A binder for this KTSC domain-containing protein faces a chemically mixed site. Aromatic and aliphatic side chains lie among charged residues and backbone groups, spread over strands, loops and helices. Covering nonpolar surface is generally favorable, but each polar group taken out of water needs a new partner.

All structures and effects on binding described here are predicted by a model, and none comes from an assay.

Target sequence: MTTYRIKVGYHNPSALTFMQLDEQLADHAFYSARADADSGGFRYFQEYEYQSDSADYCSVCSMAYHHACKVRKCPLVLVEIKEDHPG

Starting minibinder, 68 residues: SPELSEYGWKLAQRLVTLGYLANDTKSPVKKAELRAKFDAVLAELRTMPLPEEVKEVMRALYNNKKAN

A model of the two together, with the target as the first chain:
């Protein structure tokens, strides 16, 4: 089981942009990593987590990018690996 | 903090794409070509006013390129 942290951003996002992103990504098991949606310091990016037994790093990058593109074109996607979680 | 233009945002996206593609490519010749393109895009981005959030992403990608 590998846990990935994903940062997704857009040029000039609105609250609606990130609401749509949250919904789009949650449909594919990418869940918000933040307790609250609002942070005074986040103008361009939101953070998510994704856990999988089988997906590798490149697959996670491709999936996150693909789904983010459905919300708005030209997303920035950064993916990092976290430590595995024991089951 | 400075706002990033649409052109600048597209360059930043291109930088991210080049970084991941270079890391995934096994051919040394193709990897070097992709890294050269990465460096060119990074140089252009450095001529622009950039938000700190974007600078942090660029630094992370540069450090990943350097490590690979």
């Amino acid at each position: 089981m590998t846990t990935y942290r994903i940062k997704v951003g857009y040029h000039n996002p609105s609250a609606l942009t990130f609401m749509q992103l949250d919904e789009q990504l949650a449909d594919h098991a990418f869940y918000s990593a933040r307790a609250d949606a609002d942070s005074g310091g986040f103008r361009y990016f939101q953070e998510y987590e994704y856990q999988s037994d089988s997906a590798d790093y490149c697959s996670v990058c491709s999936m996150a990018y693909h789904h983010a593109c459905k919300v708005r074109k030209c997303p920035l996607v950064l993916v990092e690996i976290k430590e595995d979680h024991p089951g | 903090s400075p706002e990033l233009s649409e052109y600048g945002w597209k360059l930043a996206q291109r930088l991210v794409t080049l970084g991941y593609l270079a890391n995934d490519t096994k051919s040394p010749v193709k990897k070097a070509e992709l890294r050269a393109k990465f460096d060119a895009v990074l140089a252009e981005l450095r001529t622009m006013p950039l938000p700190e959030e974007v600078k942090e992403v660029m630094r992370a990608l540069y450090n990943n390129k350097k490590a690979n």

Each trial makes one or two substitutions in the binder and is compared with the reference, the best design so far.

## Trial 1: positions 23 and 24

With Asn23→Phe and Asp24→Val in helix 1, the binder is predicted to bind better than the starting design. The start has no reliable docked position, whereas now Phe23 rests against target Tyr57 and Val24 against target Cys58. Nonpolar side chains probably suit this patch because they shed water more easily than an amide or a carboxylate. Their separate contributions are unknown, and both enter the new reference.

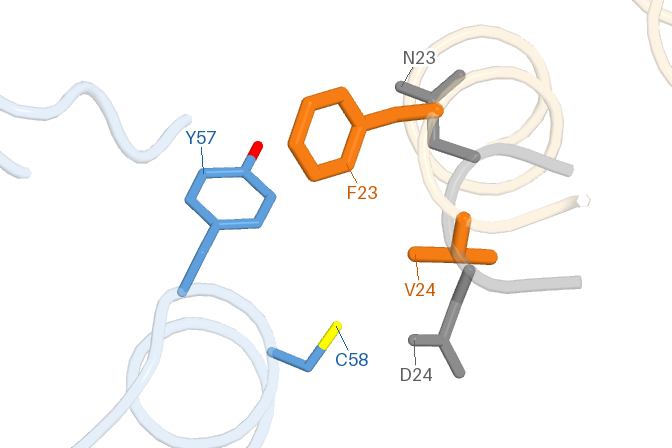
Asn23→Phe and Asp24→Val, with old side chains in gray, new ones in orange, and target Tyr57 and Cys58 in blue. Throughout, dashed lines are the polar contacts of just the one model drawn; the text follows the consensus of the predictions, so the two can differ.

## Trial 2: positions 16 and 57

Val16→Leu in helix 1 and Val57→Asp in helix 3 make predicted affinity far lower. In the reference, these valines touch target Leu76 and Phe45, respectively; the variant cannot be placed with confidence. A charge against the phenyl ring is a plausible cause, although the larger leucine could also crowd the interface.

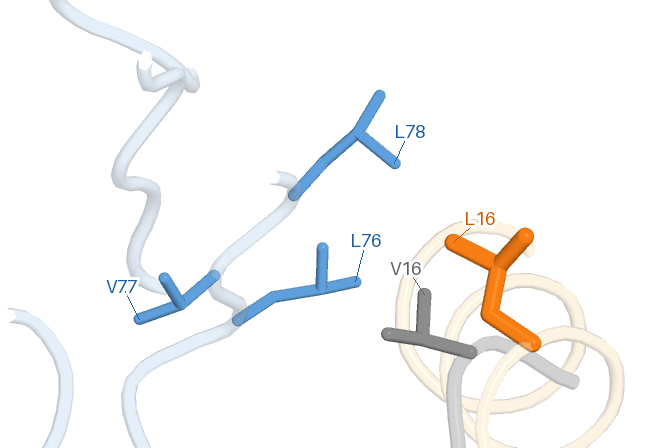
Val16→Leu laid onto the reference pose, with target Leu76, Val77 and Leu78.

## Trial 3: position 6

Glu6→Asn in helix 1 is predicted to be tolerated, without a clear gain. Glu6 lies against target His11 and hydrogen-bonds to it through the binder backbone. Asn6 also touches and bonds to His11, suggesting that the charge is dispensable. Elsewhere, binder Gln13 and Tyr20 lose contacts while Phe23 and Asn64 gain others. The reference keeps Glu6.

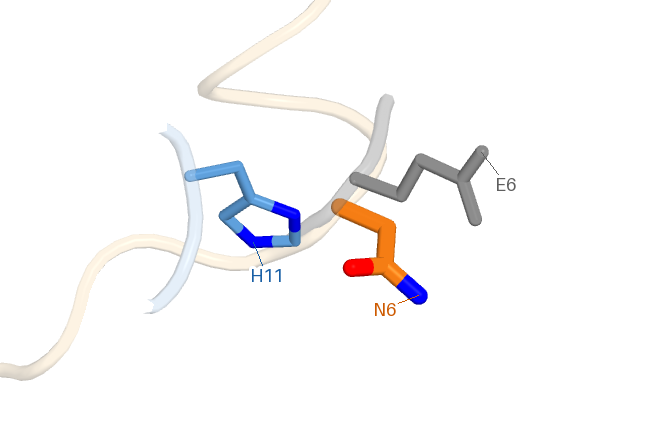
Glu6→Asn beside target His11.

## Trial 4: positions 9 and 51

Combining Trp9→Asn in helix 1 with Pro51→Tyr in a loop is predicted to be severely damaging. Trp9 spreads across target Gly9, Tyr10, His11, Tyr44, Phe45 and Leu76, and binder Pro51 also meets Tyr44. No convincing complex remains. Asparagine probably cannot replace the broad indole ring, but either substitution could be responsible.

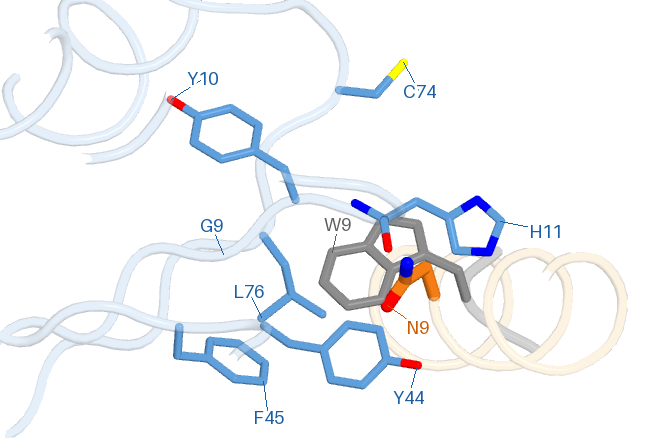
Trp9→Asn laid onto the reference pose, among target Tyr10, His11, Tyr44, Phe45 and Leu76.

## Trial 5: positions 6 and 23

The helix 1 pair Glu6→Arg and Phe23→Ser comes out behind in the prediction. The old residues contact target His11 and Tyr57, respectively, while the variant's placement is uncertain. Small, polar serine would cover Tyr57 poorly, though a penalty from arginine cannot be excluded.

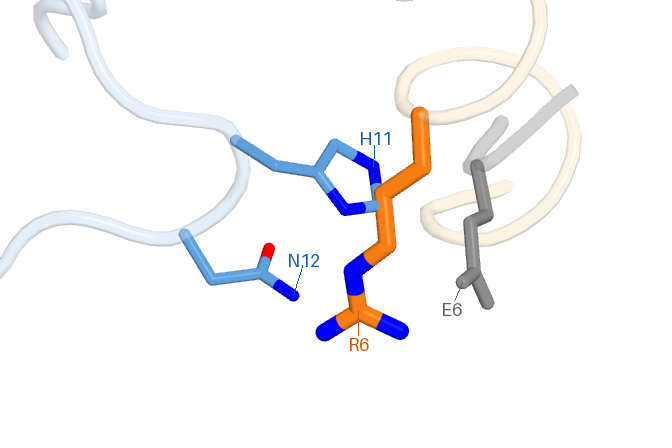
Glu6→Arg laid onto the reference pose, near target His11 and Asn12.

## Trial 6: positions 4 and 13

Predicted affinity is lower with Leu4→Trp in the N-terminal loop and Gln13→Ile in helix 1. Trp4 keeps leucine's backbone hydrogen bond to target His11 and still touches target Tyr44, but no longer bonds to it. Gln13 bonds to the backbone of target Cys74 and Pro75 and touches Leu76, whereas Ile13 simply rests on Cys74. Binder Trp9 also loses target Tyr44 and Phase45, so both lost hydrogen bonds and disturbed packing may contribute.

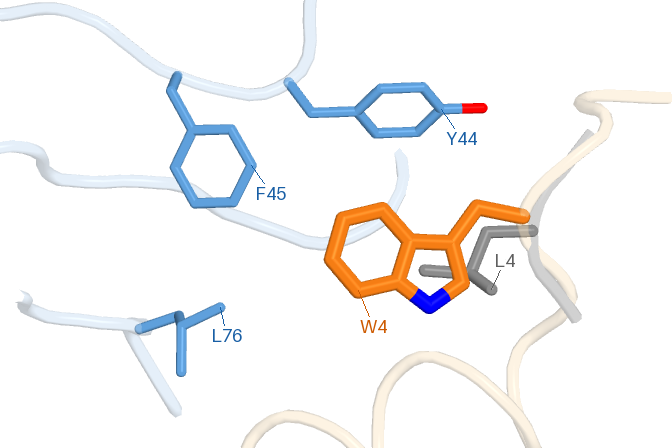
Leu4→Trp with target Tyr44, Phe45 and Leu76.

## Trial 7: positions 5 and 12

Ser5→Leu in the N-terminal loop and Ala12→Leu in helix 1 leave predicted affinity about the same. Leu12 settles against target Leu76, which alanine only grazes. Leu5 trades serine's backbone hydrogen bond to target His11 for contact with target Tyr44, and binder Leu4 loses its hold on both. A gain in the helix may offset a loss in the loop. The reference is unchanged.

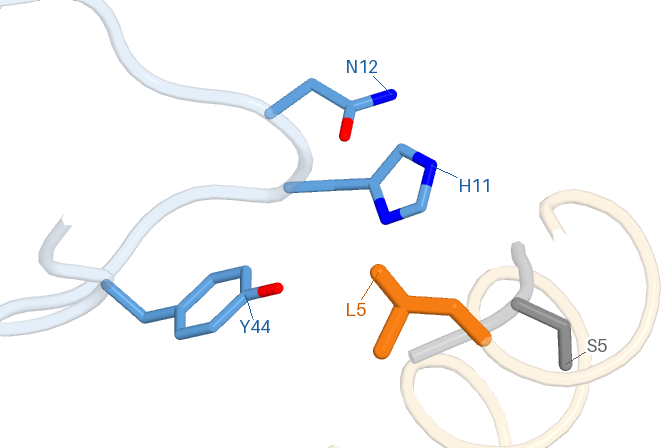
Ser5→Leu with target His11, Asn12 and Tyr44.

## Trial 8: positions 4 and 9

A variant carrying Leu4→Lys and Trp9→Tyr is predicted to bind far worse. Leu4 and Trp9 both engage target His11 and Tyr44, and without them the model finds no dependable binding mode. Lysine's charge and tyrosine's hydroxyl may each be costly to bury here, but the pair does not show which matters more.

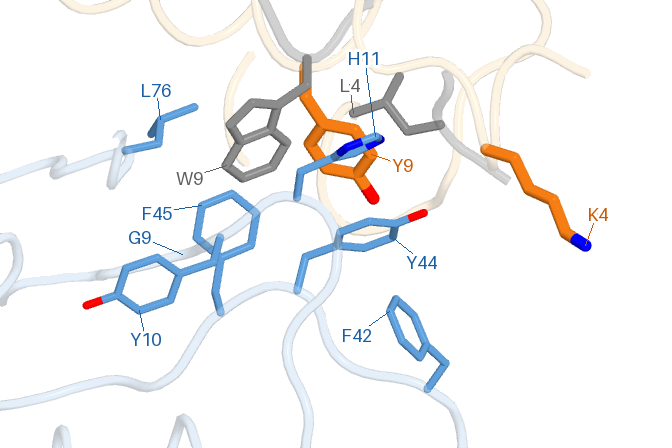
Leu4→Lys and Trp9→Tyr laid onto the reference pose, with target His11, Tyr44, Phe45 and Leu76.

## Trial 9: position 13

On its own, Gln13→Gly scores below the reference in the prediction. Glycine loses the hydrogen bonds to the backbone of target Cys74 and Pro75 and scarcely reaches Leu76. Binder Leu4 also loses its bond to target Tyr44. The cost may reflect both the missing side chain and glycine's tendency to destabilize a helix.

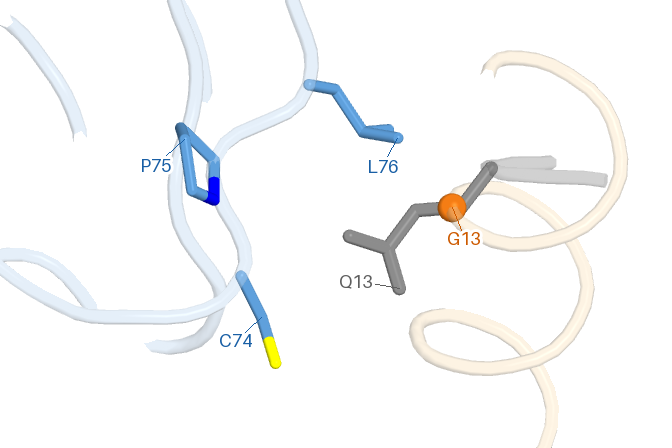
Gln13→Gly with target Cys74, Pro75 and Leu76.

## Trial 10: position 64

Asn64→Lys in helix 3 comes out about level in the prediction. Asparagine only brushes target Glu80, and lysine lies against target Tyr57. No salt bridge to Glu80 appears, a reminder that nearby opposite charges need not pair. Asn64 stays.

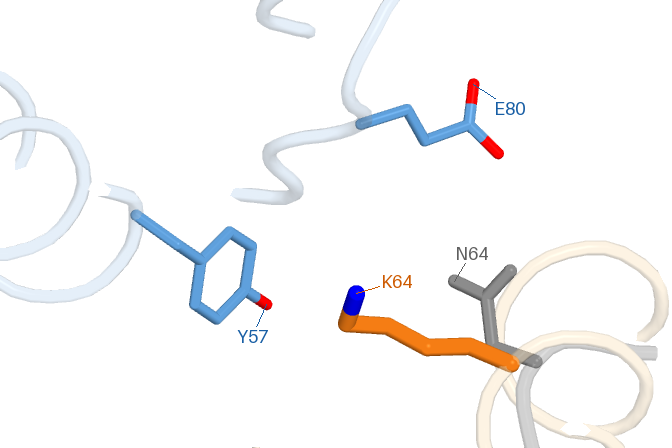
Asn64→Lys with target Tyr57 and Glu80.

## Trial 11: position 51

Predicted affinity is far lower after Pro51→Ile. Proline contacts target Tyr44 from the loop before helix 3, while the isoleucine variant has no trustworthy placement. Since isoleucine is also nonpolar, the likely requirement is proline's compact ring or its restraint on the backbone.

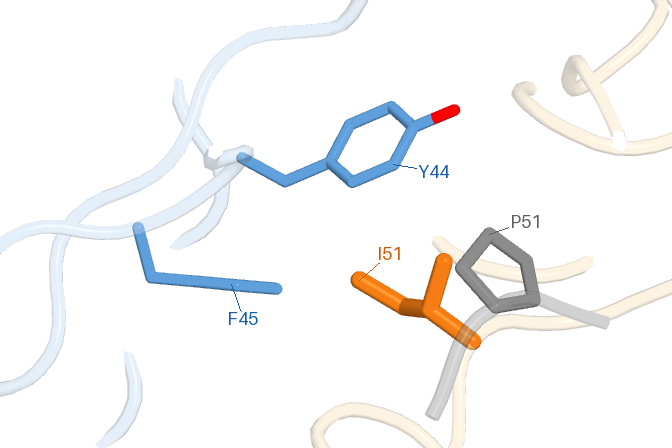
Pro51→Ile laid onto the reference pose, beside target Tyr44 and Phe45.

## Trial 12: positions 4 and 23

Together, Leu4→Phe and Phe23→Ile are predicted to be tolerated, with little net change. Phe4 retains the backbone bond to target His11 and the packing against target Tyr44, though not the bond to Tyr44. Ile23 makes only glancing contact with target Tyr57, which Phe23 rests against. Both positions seem to allow some variety among hydrophobic residues. Neither substitution is kept.

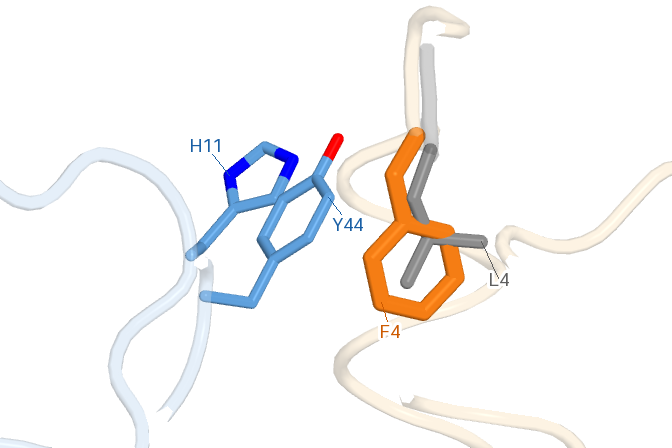
Leu4→Phe with target His11 and Tyr44.

## Trial 13: position 61

Leu61→Ala in helix 3 is predicted to be highly advantageous. Leucine sits against target Leu78, which alanine hardly touches. Binder Val16 now reaches Leu78, and binder Leu4 packs against target His11. Removing bulk may let the helices seat better, even though binder Trp9 loses target Tyr44 and binder Glu56 approaches the like-charged target Glu47. A residue that makes a contact can evidently still be in the way. This variant becomes the reference.

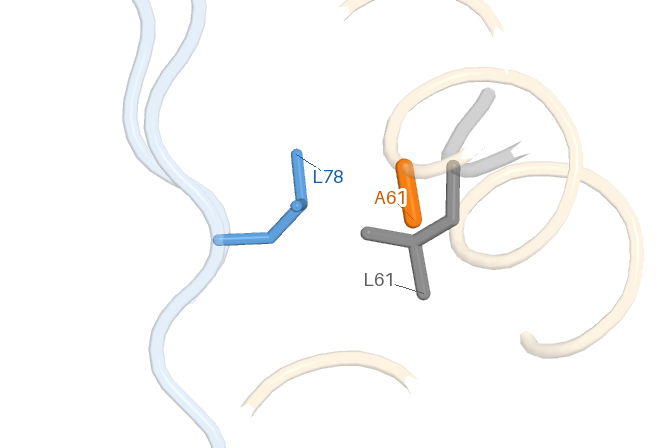
Leu61→Ala beside target Leu78.

## Trial 14: position 9

With Trp9→Gln alone, the binder is predicted to bind far worse. The indole covers target Gly9, Tyr10, His11, Phase45 and Leu76, while glutamine yields no well-defined complex. A flexible polar side chain probably cannot supply the broad nonpolar face that this site accommodates.

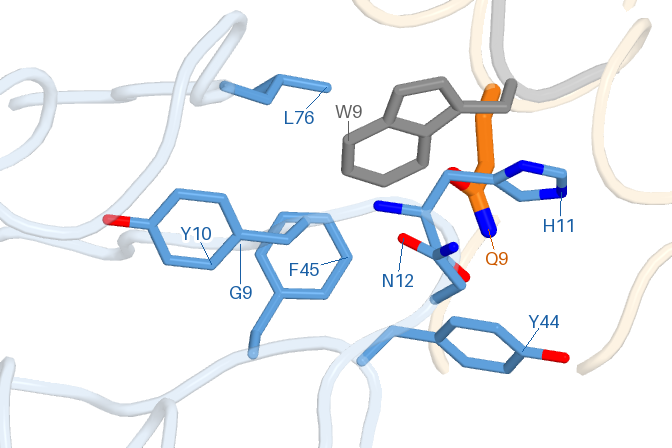
Trp9→Gln laid onto the reference pose, among target Gly9, Tyr10, His11, Phase45 and Leu76.

## Trial 15: positions 53 and 56

Glu53→Pro and Glu56→Asp, both in helix 3, put the variant behind in the prediction. Glu53 lies against target Arg43 and Phase45 and hydrogen-bonds to the backbone of Tyr44. Pro53 touches target Asp36, Tyr44 and Phase45 but lacks that bond, and binder Leu4 loses its backbone bonds too. Asp56 avoids the close approach to target Glu47, yet any relief of repulsion seems too small to compensate.

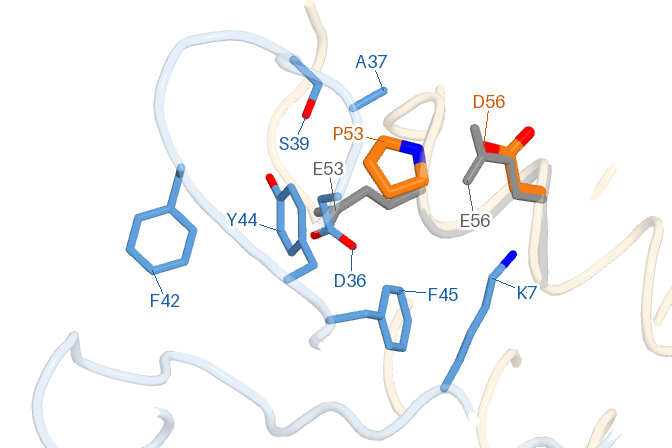
Glu53→Pro and Glu56→Asp with target Lys7, Asp36, Phe42, Tyr44 and Phe45.

## Trial 16: position 53

The single substitution Glu53→Ile is predicted to be very damaging. Glutamate's contacts along target Arg43, Tyr44 and Phase45 give way to an unresolved binding mode. Like proline, isoleucine has no side-chain hydrogen-bond acceptor, which suggests that this stretch of target backbone needs a polar partner.

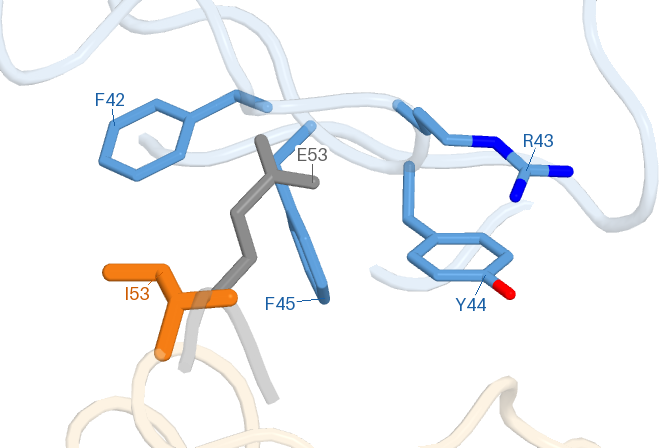
Glu53→Ile laid onto the reference pose, with target Phe42, Arg43, Tyr44 and Phe45.

## Trial 17: positions 12 and 20

With Ala12→Leu and Tyr20→Ala in helix 1, predicted affinity is higher. Leu12 engages target Phe45 and Leu76, where alanine only skims Leu76. Ala20 keeps tyrosine's contact with target Tyr57 but gives up Cys58 and Cys61. Binder Trp9 regains target Tyr44, and binder Phe23 and Val24 add target Ile81 and Tyr57, respectively, while binder Leu4 and Pro51 lose some packing.

Filling one gap while trimming bulk farther along may improve the fit of the helix. Leu12 brings no net gain alongside Leu5 in trial 7, and neither substitution here is tested alone, so the credit belongs to the pair. Both are carried forward.

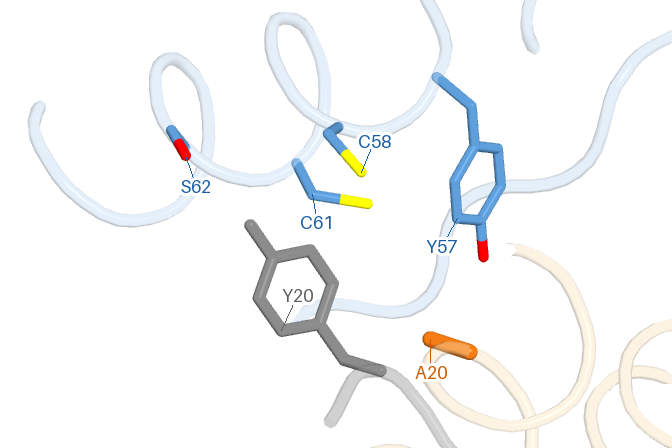
Tyr20→Ala with target Tyr57, Cys58, Cys61 and Ser62.

## Trial 18: positions 9 and 23

Trp9→Phe with Phe23→Leu is predicted to bind about as well as the reference. Phe9 keeps target Gly9, Tyr10, His11 and Leu76 but loses Tyr44 and Phase45, and Leu23 keeps target Tyr57 but loses Ile81. Binder Glu6 gains contact with His11, while binder Glu53 and Val54 lose contacts. A smaller nonpolar ring appears sufficient at position 9, at least in this background. The reference stands.

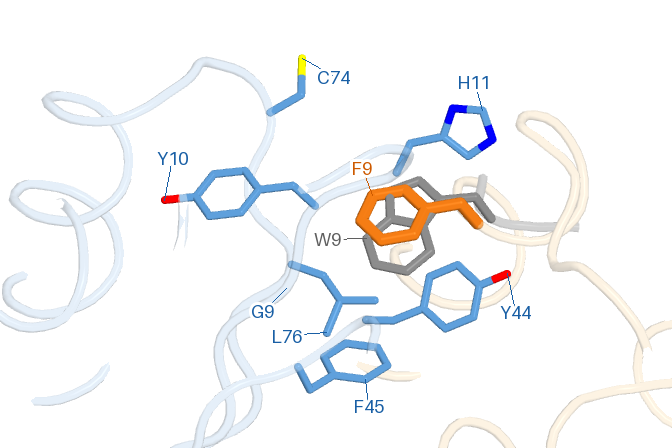
Trp9→Phe among target Gly9, Tyr10, His11, Tyr44, Phase45 and Leu76.

## What the predictions favor

The best design is that of trial 17, which is predicted to bind far better than the start. It carries Ala12→Leu, Tyr20→Ala, Asn23→Phe, Asp24→Val and Leu61→Ala.

Final sequence: SPELSEYGWKLLQRLVTLGALAFVTKSPVKKAELRAKFDAVLAELRTMPLPEEVKEVMRAAYNNKKAN

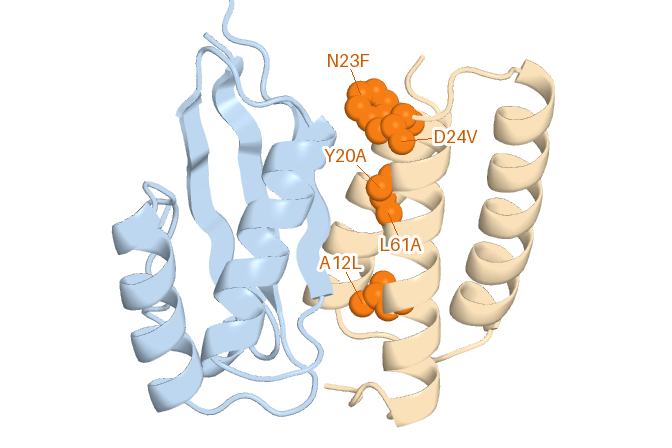
The final complex, with the target in pale blue, the binder in pale orange and side chains that differ from the start as orange spheres.

The predictions favor a largely hydrophobic face on binder helix 1. It centers on tryptophan, or possibly phenylalanine, at position 9, over target Gly9 to His11 and Leu76. Binder Leu12, Gln13 and Val16 gather around Leu76. Farther along, a small residue at 20 and nonpolar residues at 23 and 24 cover target Tyr57 and its neighbors.

On helix 3, the favored arrangement has Glu53 hydrogen-bonding to the target backbone from Arg43 to Phe45, binder Val57 against Phe45, and alanine at 61, which seems to leave room for target Leu78. In the loops, leucine or phenylalanine suits position 4, and proline is preferred at 51. Binder positions 6 and 64 accept the polar alternatives tested singly.

The predictions argue against a small or flexible polar residue at 9, glycine at 13, isoleucine at 51, a nonpolar residue at 53 and leucine's bulk at 61. Less certainly, because the evidence comes from paired substitutions, they also disfavor charge at binder positions 4 and 57, tyrosine at 9 and a small polar residue at 23.